Researcher: The target is a DUF6876 domain-containing protein from Cyanobacteriota: MTESDLYQFTGTSQWYPHPLGLLYTDGVLYLAERGGAFWLLDAIASWQFDPRIRFDPMLQRIQFWKLTVNSDRSAVLICERDLDDVVVTQEIPFTDFPLGSVTIYCQSGVLLLPSEH

The starting binder is a nanobody: DVQLVESGGGLVQAGGSLRLSCAASGFTVGNAPMYWGRQAPGKGREWVSFIQPGTGSTAYASSVKGRFTISRDNAKNTLYLQMNNLKPEDTALYYCAKMDGPGNDDDNDSWGQGTQVTVSS

Folding the sequences together gives this model.
């Protein structure tokens, strides 16, 4: 899976349920299956209960989730409210995620790729 | 049906401590995302502290971090809030709540009637 594979997703044909109450798009399903990244969806869904996110009106409209994979295979997952406005940070000790980084939007309870926005 | 009953409030001098309890029924405390909130006279509701289901990871509002501690006892099905170094601005009705979903509509949360905490100077 490459970044260019993700760009093909410009909308979604259906919405898929996550057990913790989010929906996600065709593009996010592709990312999760081909990138082995259902754990990333689980992490984002779990963070939805944190009051720093749950009780922030901007974050209930849109959240910017960014995963960055370091050269030692550790990673950092952040949620931003706005450019350079980090609300929460999660350290990930190890991942085999195949890209150096990825961004997922959470918009009104729906996980989507930026190209699907 | 979900019930939450808060206790342990009262009048305390500034610098003092209180421990609030929240007895839960109708669900298992350790399986739900739960929080303490408060409402001071003439003000809106605000969250105070939060505990994740399962892992028990916690979060605190900046105004109480380092002074308050949330915990739970799954065997007693009870949520706790230990409040230390209390200040007059901590005066409020304190309530525990169970989140019913990830959305920002706290009107759908289950909460108790609350317990009054009054901190005198």
């Amino acid at each position: 899976m490459t970044e260019s594979d993700l760009y093909q997703f410009t909308g979604t044909s259906q919405w898929y349920p996550h057990p913790l109450g989010l929906l996600y798009t065709d593009g996010v399903l592709y990312l999760a299956e081909r990138g082995g990244a259902f754990w990333l969806l689980d992490a984002i869904a779990s963070w939805q209960f944190d009051p720093r996110i749950r009780f922030d009106p901007m974050l209930q409209r849109i959240q910017f989730w960014k995963l960055t994979v370091n050269s030692d295979r550790s990673a950092v997952l952040i949620c931003e409210r706005d450019l350079d406005d980090v609300v929460v940070t999660q350290e990930i000790p190890f991942t085999d995620f195949p890209l150096g980084s990825v961004t997922i939007y959470c918009q009104s309870g729906v996980l989507l790729l930026p190209s699907e926005h | 049906d979900v019930q939450l009953v808060e206790s342990g409030g009262g009048l305390v001098q500034a610098g003092g401590s209180l421990r609030l309890s929240c007895a839960a029924s109708g669900f298992t405390v350790g399986n739900a995302p739960m929080y303490w909130g408060r409402q001071a006279p003439g003000k809106g509701r605000e969250w105070v502290s939060f505990i994740q289901p399962g892992t028990g990871s916690t979060a605190y509002a900046s105004s109480v971090k380092g002074r308050f501690t949330i915990s739970r006892d799954n065997a007693k099905n009870t949520l706790y809030l230990q409040m230390n170094n209390l200040k007059p601005e901590d005066t409020a009705l304190y309530y525990c709540a169970k989140m019913d979903g990830p959305g920002n509509d706290d009107d759908n949360d289950s909460w108790g009637q609350g317990t009054q905490v009054t901190v005198s100077s």

Where do they meet?

Modeller: None of these binders has been made or assayed, so structures and binding effects alike are predictions. Numbering runs sequentially along each chain, without an antibody scheme.

The site is a largely helical patch around target F49, P51, R54 and F55. In the binder's first loop, CDR1, P33 lies against target F49 and Y35 against target F55. Framework W47 and CDR2 F50 both meet target P51. In CDR3, M99 touches target F49 and R54, P102 rests on target Q48 and F49, and D109 forms a salt bridge with target R54. This design is our first reference, meaning the best so far, on which each step builds.

Researcher: Do P to V at position 33 and Y to L at position 35 leave binding intact?

Modeller: No, they severely impair predicted binding. The binder's P33 and Y35 sit against target F49 and F55, but the variant has no reliable placement. Both replacements are hydrophobic, so shape may matter as well as greasiness, though neither change can be blamed alone.

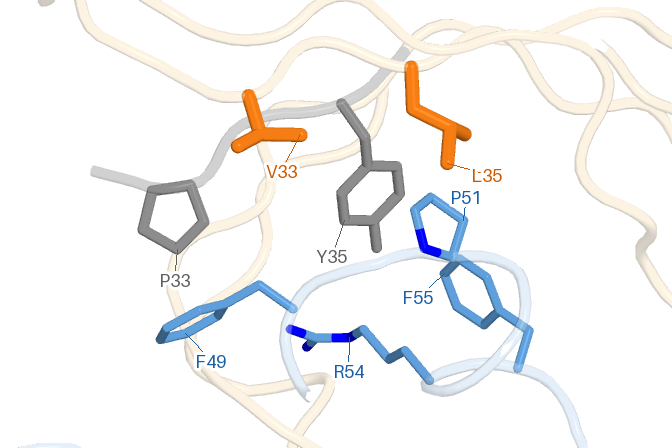
P to V at position 33 and Y to L at position 35, with old side chains gray, new ones orange, and target F49, P51, R54 and F55 blue. Here and below, any dashes link polar atoms that lie close in one sampled model; only those that persist from model to model count as bonds in the text.

Researcher: Is T to I at position 58 an upgrade or a downgrade?

Modeller: Neither; it is predicted to be a sideways move. Neither side chain keeps a steady hold on the target from this CDR2 position, so the extra hydrophobic surface probably has nothing to cover. T58 stays.

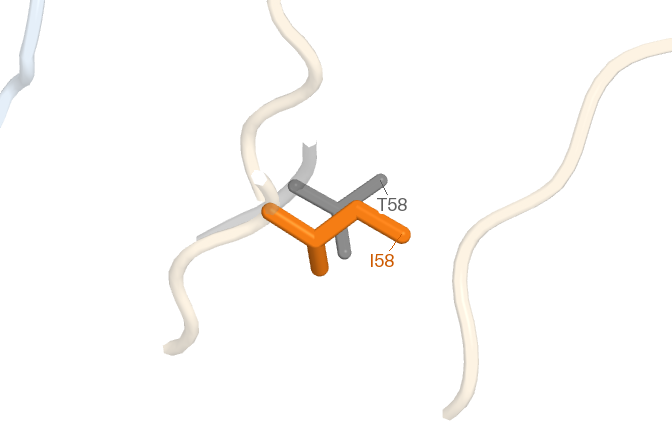
T to I at position 58, with no target residue near enough to draw.

Researcher: Characterise the binding outcome of P to Y at position 33.

Modeller: Improved binding is predicted. Tyrosine lies against target F49 just as proline does, but its broad aromatic ring plausibly makes a fuller partner for the phenylalanine. Y33 joins the reference.

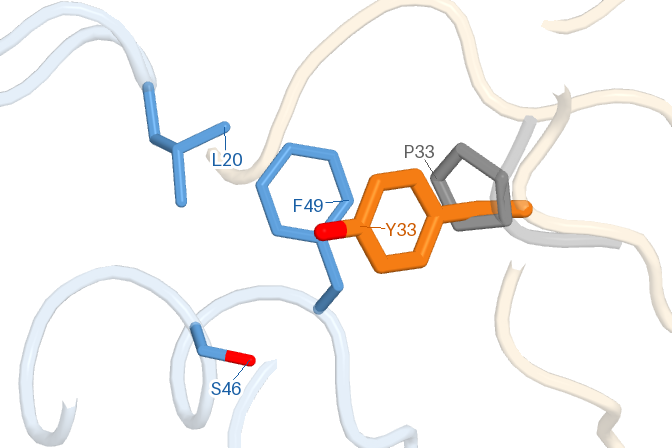
P to Y at position 33, beside target L20, S46 and F49.

Researcher: With Y to E at position 35 and G to F at position 101, does the binder retain less affinity than the reference?

Modeller: Yes, far less is expected. Binder Y35 contacts target F55, and the G101 backbone hydrogen-bonds to target R54; the variant cannot be placed with confidence. A charge beside a hydrophobic ring could be costly, as could new bulk in CDR3, but the effects are not separated.

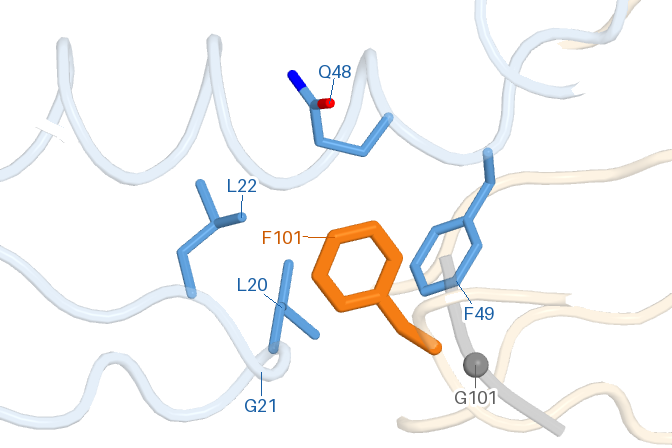
G to F at position 101, with target L20, G21, L22, Q48 and F49.

Researcher: Does binding survive Y to V at position 33 with G to W at position 103?

Modeller: No, modelled binding falls sharply, and no dependable complex emerges. Valine removes the binder's ring from target F49. Binder G103 only grazes target R54 and Q60, but tryptophan might crowd that spot or restrict the loop. Either change could be responsible.

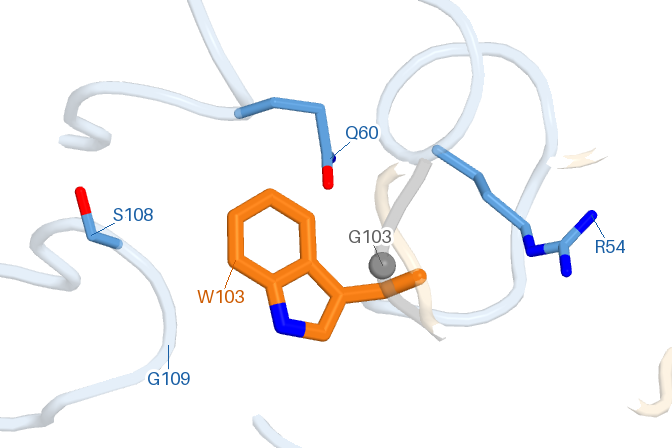
G to W at position 103, laid onto the earlier design's pose, with target R54, Q60, S108 and G109.

Researcher: Is M to L at position 99 with G to Y at position 103 an upgrade or a downgrade?

Modeller: A large predicted downgrade. The binder's flexible M99 reaches target F49, P51 and R54, whereas the variant's contacts are too uncertain to read. Like the previous step, this puts an aromatic in place of G103, which casts suspicion on bulk there without clearing the leucine.

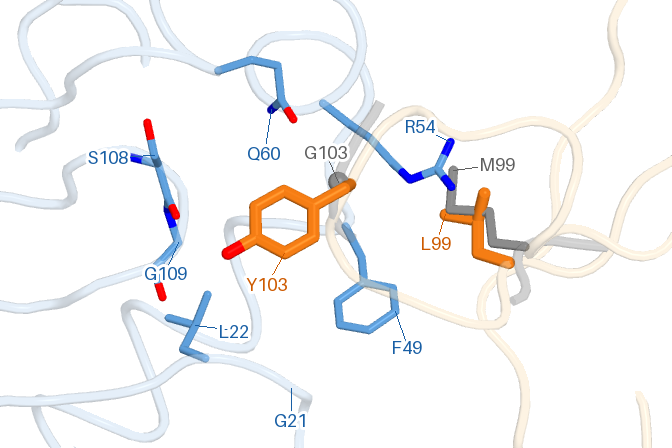
M to L at position 99 and G to Y at position 103, with target G21, L22, F49, R54, Q60, S108 and G109.

Researcher: How would you characterise Q to N at position 52?

Modeller: Greatly improved binding, as computed. Glutamine at this CDR2 position only brushes target S46, while asparagine, one carbon shorter, hydrogen-bonds to it. Binder Y33 also comes against target S46, binder A59 against target R52, and binder P102 against target G21. The gain may therefore reflect closer seating of the whole interface. N52 is carried forward.

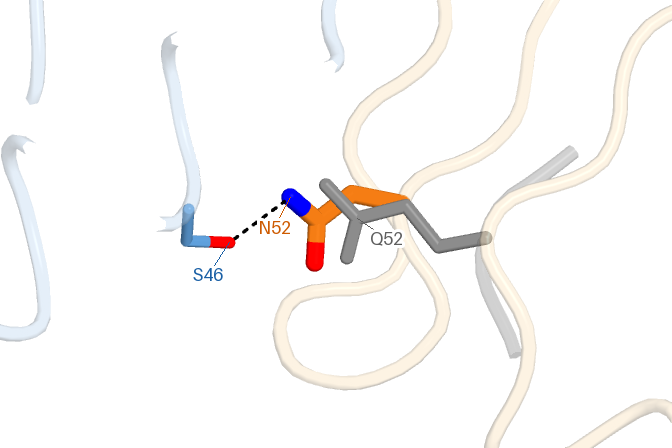
Q to N at position 52, beside target S46.

Researcher: Does G to M at position 101 leave less affinity than the reference has?

Modeller: No, predicted affinity is about the same. The hydrogen bond to target R54 comes from the backbone, so methionine can supply it too. Binder P102 loses its contact with target Q48 at little apparent cost. The reference keeps G101.

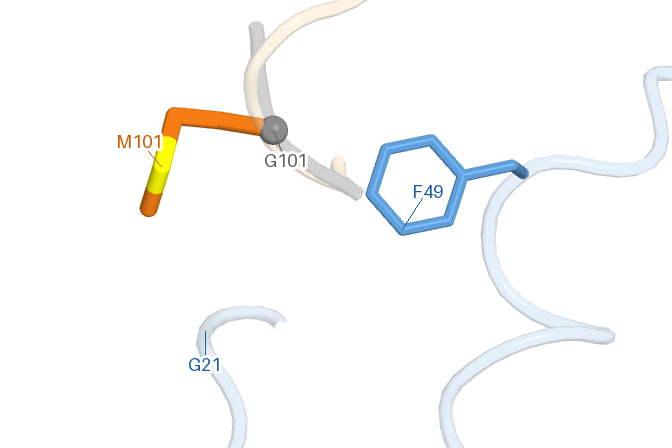
G to M at position 101, with target G21 and F49.

Researcher: Do Y to E at position 33 and F to V at position 50 leave binding intact?

Modeller: No, predicted binding is badly impaired. In the reference, binder Y33 touches target L20, S46 and F49 and hydrogen-bonds to that serine, while binder F50 spans target F49, D50 and P51. The variant finds no convincing position, plausibly because it loses both rings around target F49.

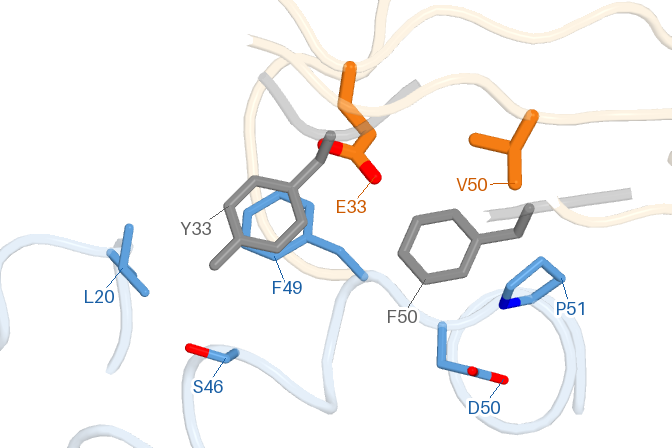
Y to E at position 33 and F to V at position 50, with target L20, S46, F49, D50 and P51.

Researcher: Is Y to P at position 33 an upgrade or a downgrade at this point?

Modeller: A steep downgrade in modelled binding. Proline still meets target F49, but gives up the contacts with target L20 and S46, including the hydrogen bond. Binder P102 also leaves target G21. Touching target F49 seems insufficient: tyrosine's reach and hydrogen bonding probably count too.

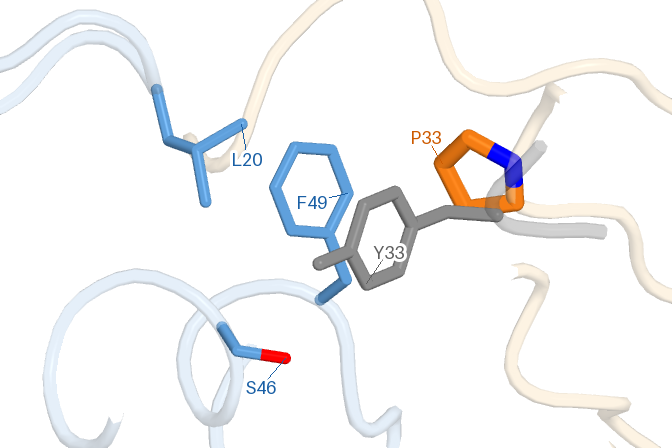
Y to P at position 33, with target L20, S46 and F49.

Researcher: Characterise the outcome of N to S at position 52.

Modeller: Heavily impaired binding is predicted. Serine is polar, yet loses the hydrogen bond to target S46 and makes no lasting contact. Binder Y33 also lets go of target S46, and binder A59 of target R52. A new backbone hydrogen bond between binder N104 and target Q60 does not compensate. Position 52 seems to influence how its neighbours sit.

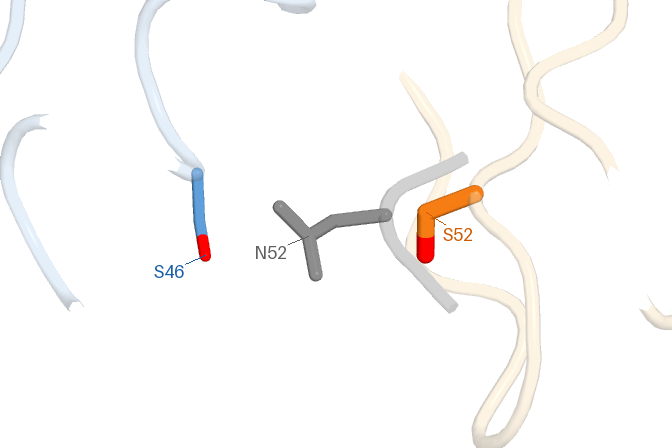
N to S at position 52, beside target S46.

Researcher: With M to P at position 99 and P to Y at position 102, does the binder retain less affinity?

Modeller: No, it is predicted to hold more. P99 keeps methionine's contacts with target F49 and R54. Where P102 touches target G21, Q48 and F49, Y102 covers target G21, L22, Q48 and G109. Binder N104 gains contact with target R54, while binder G101 loses its backbone bond to it. Tyrosine may fill more of the surface while proline stiffens the loop's base, but neither is assessed alone. Both enter the reference.

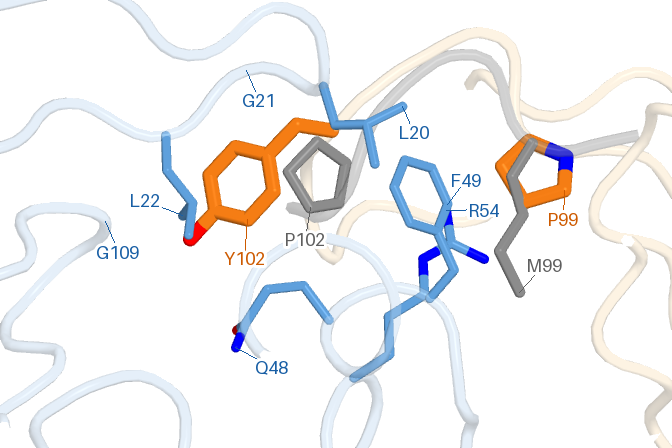
M to P at position 99 and P to Y at position 102, with target L20, G21, L22, Q48, F49, R54 and G109.

Researcher: Is binding preserved with Y to N at position 35 and Y to R at position 102?

Modeller: No, it is computed to be far weaker. N35 loses target F55 and merely skims target P51. R102 keeps target G21, L22 and Q48, hydrogen-bonds to that glycine's backbone, and trades target G109 for F49. Binder N104 shifts from target R54 to F55. Since arginine remains well engaged, the missing ring at position 35 is a reasonable suspect, though unproven.

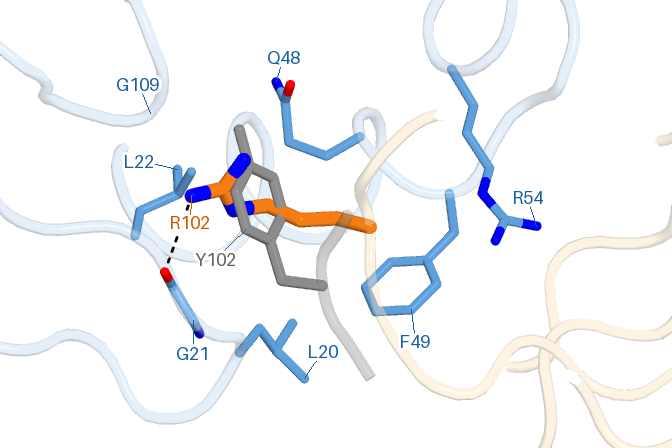
Y to R at position 102, with target L20, G21, L22, Q48, F49, R54 and G109.

Researcher: On its own, is F to V at position 50 an upgrade or a downgrade?

Modeller: A major predicted downgrade. The binder's phenylalanine lies across target F49, D50 and P51, and with valine there is no trustworthy arrangement of the complex. A short, branched side chain probably cannot span that stretch.

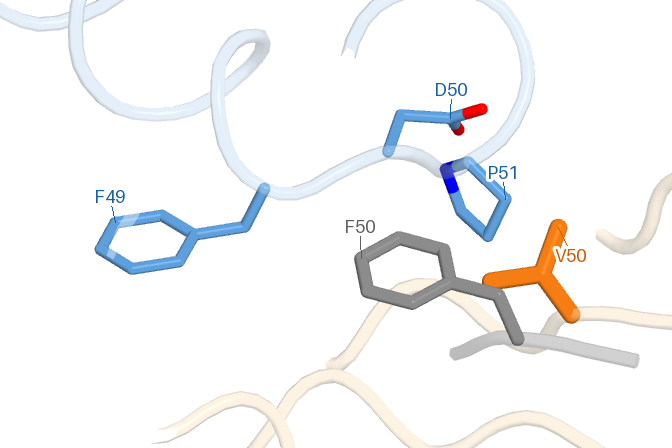
F to V at position 50, with target F49, D50 and P51.

Researcher: And how would you describe F to L at position 50?

Modeller: Predicted binding is again severely impaired, with no reliable placement. Leucine is longer than valine and still hydrophobic, so the two results suggest that target F49, D50 and P51 favor a broad, flat ring against them.

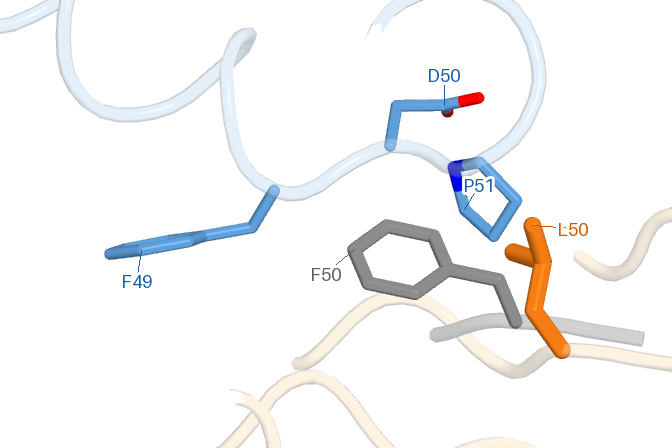
F to L at position 50, with target F49, D50 and P51.

Researcher: Does the variant with N to Q at position 104 retain less affinity?

Modeller: Yes, it is expected to retain less. Binder N104 touches target R54 and Q60; the longer glutamine touches target P57 and Q60. Binder Y35 loses target F55, P99 loses target R54, and Y102 loses target G109. In exchange, binder G101 regains its backbone bond to target R54, and Y102 meets target F49 and bonds to the target G21 backbone. The extra length seems to shift the fit unfavorably.

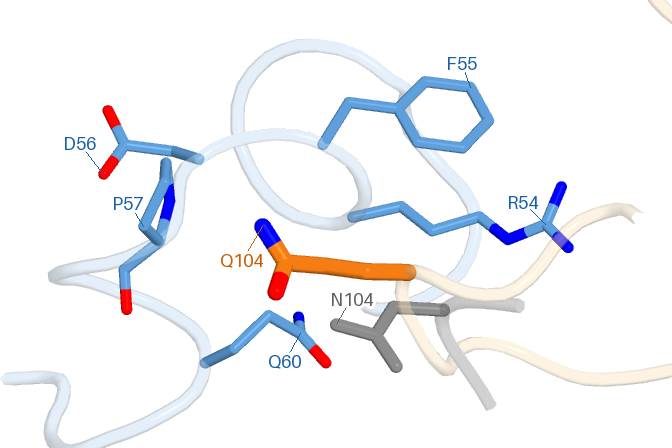
N to Q at position 104, with target R54, F55, D56, P57 and Q60.

Researcher: Does G to Y at position 101 leave binding intact?

Modeller: No, it weakens predicted binding. Glycine hardly reaches target F49. With tyrosine, binder positions 101 and 102 both gain backbone hydrogen bonds to target R54, and Y102 meets target F49, while binder N104 loses target R54. These contacts do not readily explain the decline.

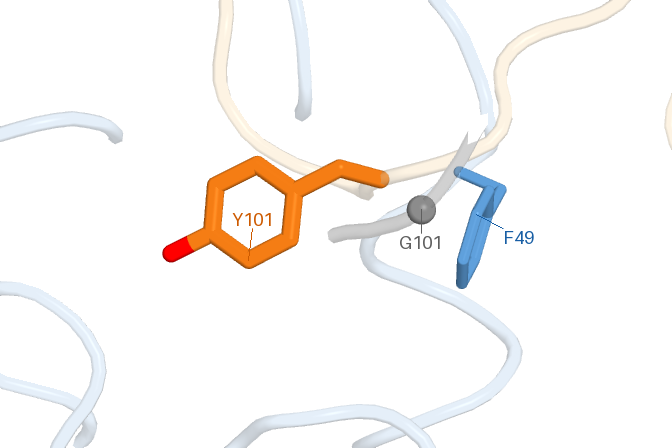
G to Y at position 101, beside target F49.

Researcher: Is N to P at position 52 an upgrade or a downgrade?

Modeller: Neither; modelled binding is about level, and N52 stays. Proline has no steady target contact, so the hydrogen bond to target S46 goes, as does binder A59's contact with target R52. Unlike serine, however, it leaves binder Y33 engaged with target S46. Supporting that arrangement may matter more than position 52's own bond.

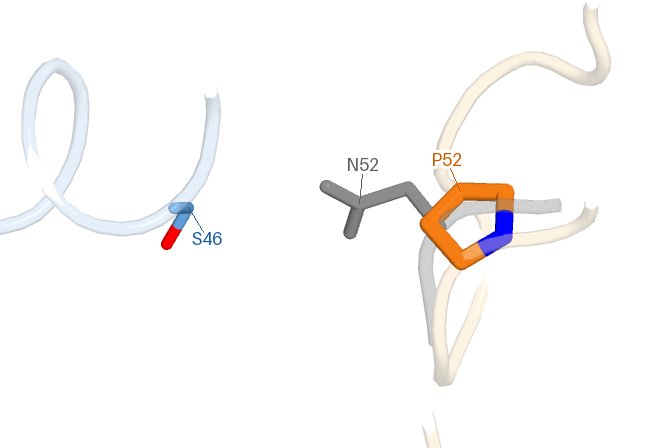
N to P at position 52, beside target S46.

Researcher: Which design ranks best overall?

Modeller: The one carrying Y33, N52, P99 and Y102, with a confidently modelled interface and far better predicted binding than the start: DVQLVESGGGLVQAGGSLRLSCAASGFTVGNAYMYWGRQAPGKGREWVSFINPGTGSTAYASSVKGRFTISRDNAKNTLYLQMNNLKPEDTALYYCAKPDGYGNDDDNDSWGQGTQVTVSS

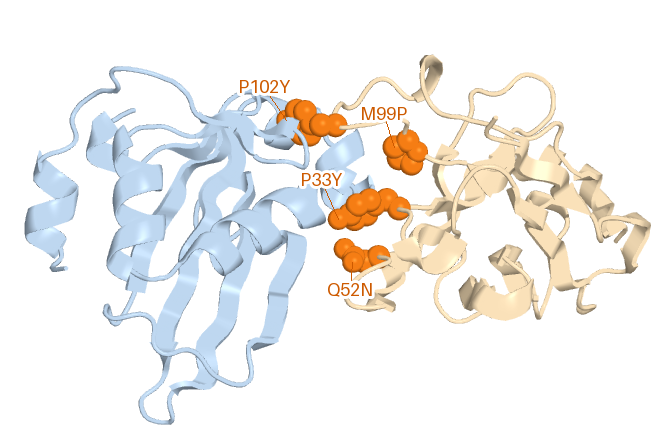
The whole final complex, with the target pale blue, the binder pale orange and side chains that differ from the start as orange spheres.

Researcher: What does this target want from a binder?

Modeller: The predictions favor aromatic rings around target F49, P51 and F55. The clearest cases are binder Y33, which also hydrogen-bonds to target S46, and binder F50, where neither valine nor leucine substitutes. Binder Y35 looks useful, though it is only replaced alongside other changes. Binder W47 and the salt bridge from D109 to target R54 are present in both the starting and final designs, but are never varied.

At binder position 52, they favor asparagine or proline, apparently because these keep Y33 against target S46. In CDR3, they favor P99 and Y102 as a pair, extending coverage to target L22 and G109, and asparagine over glutamine at 104. They argue against removing the interface's aromatic rings, against serine or glutamine at 52, against tyrosine at 101 and, less certainly, against bulky rings at 103.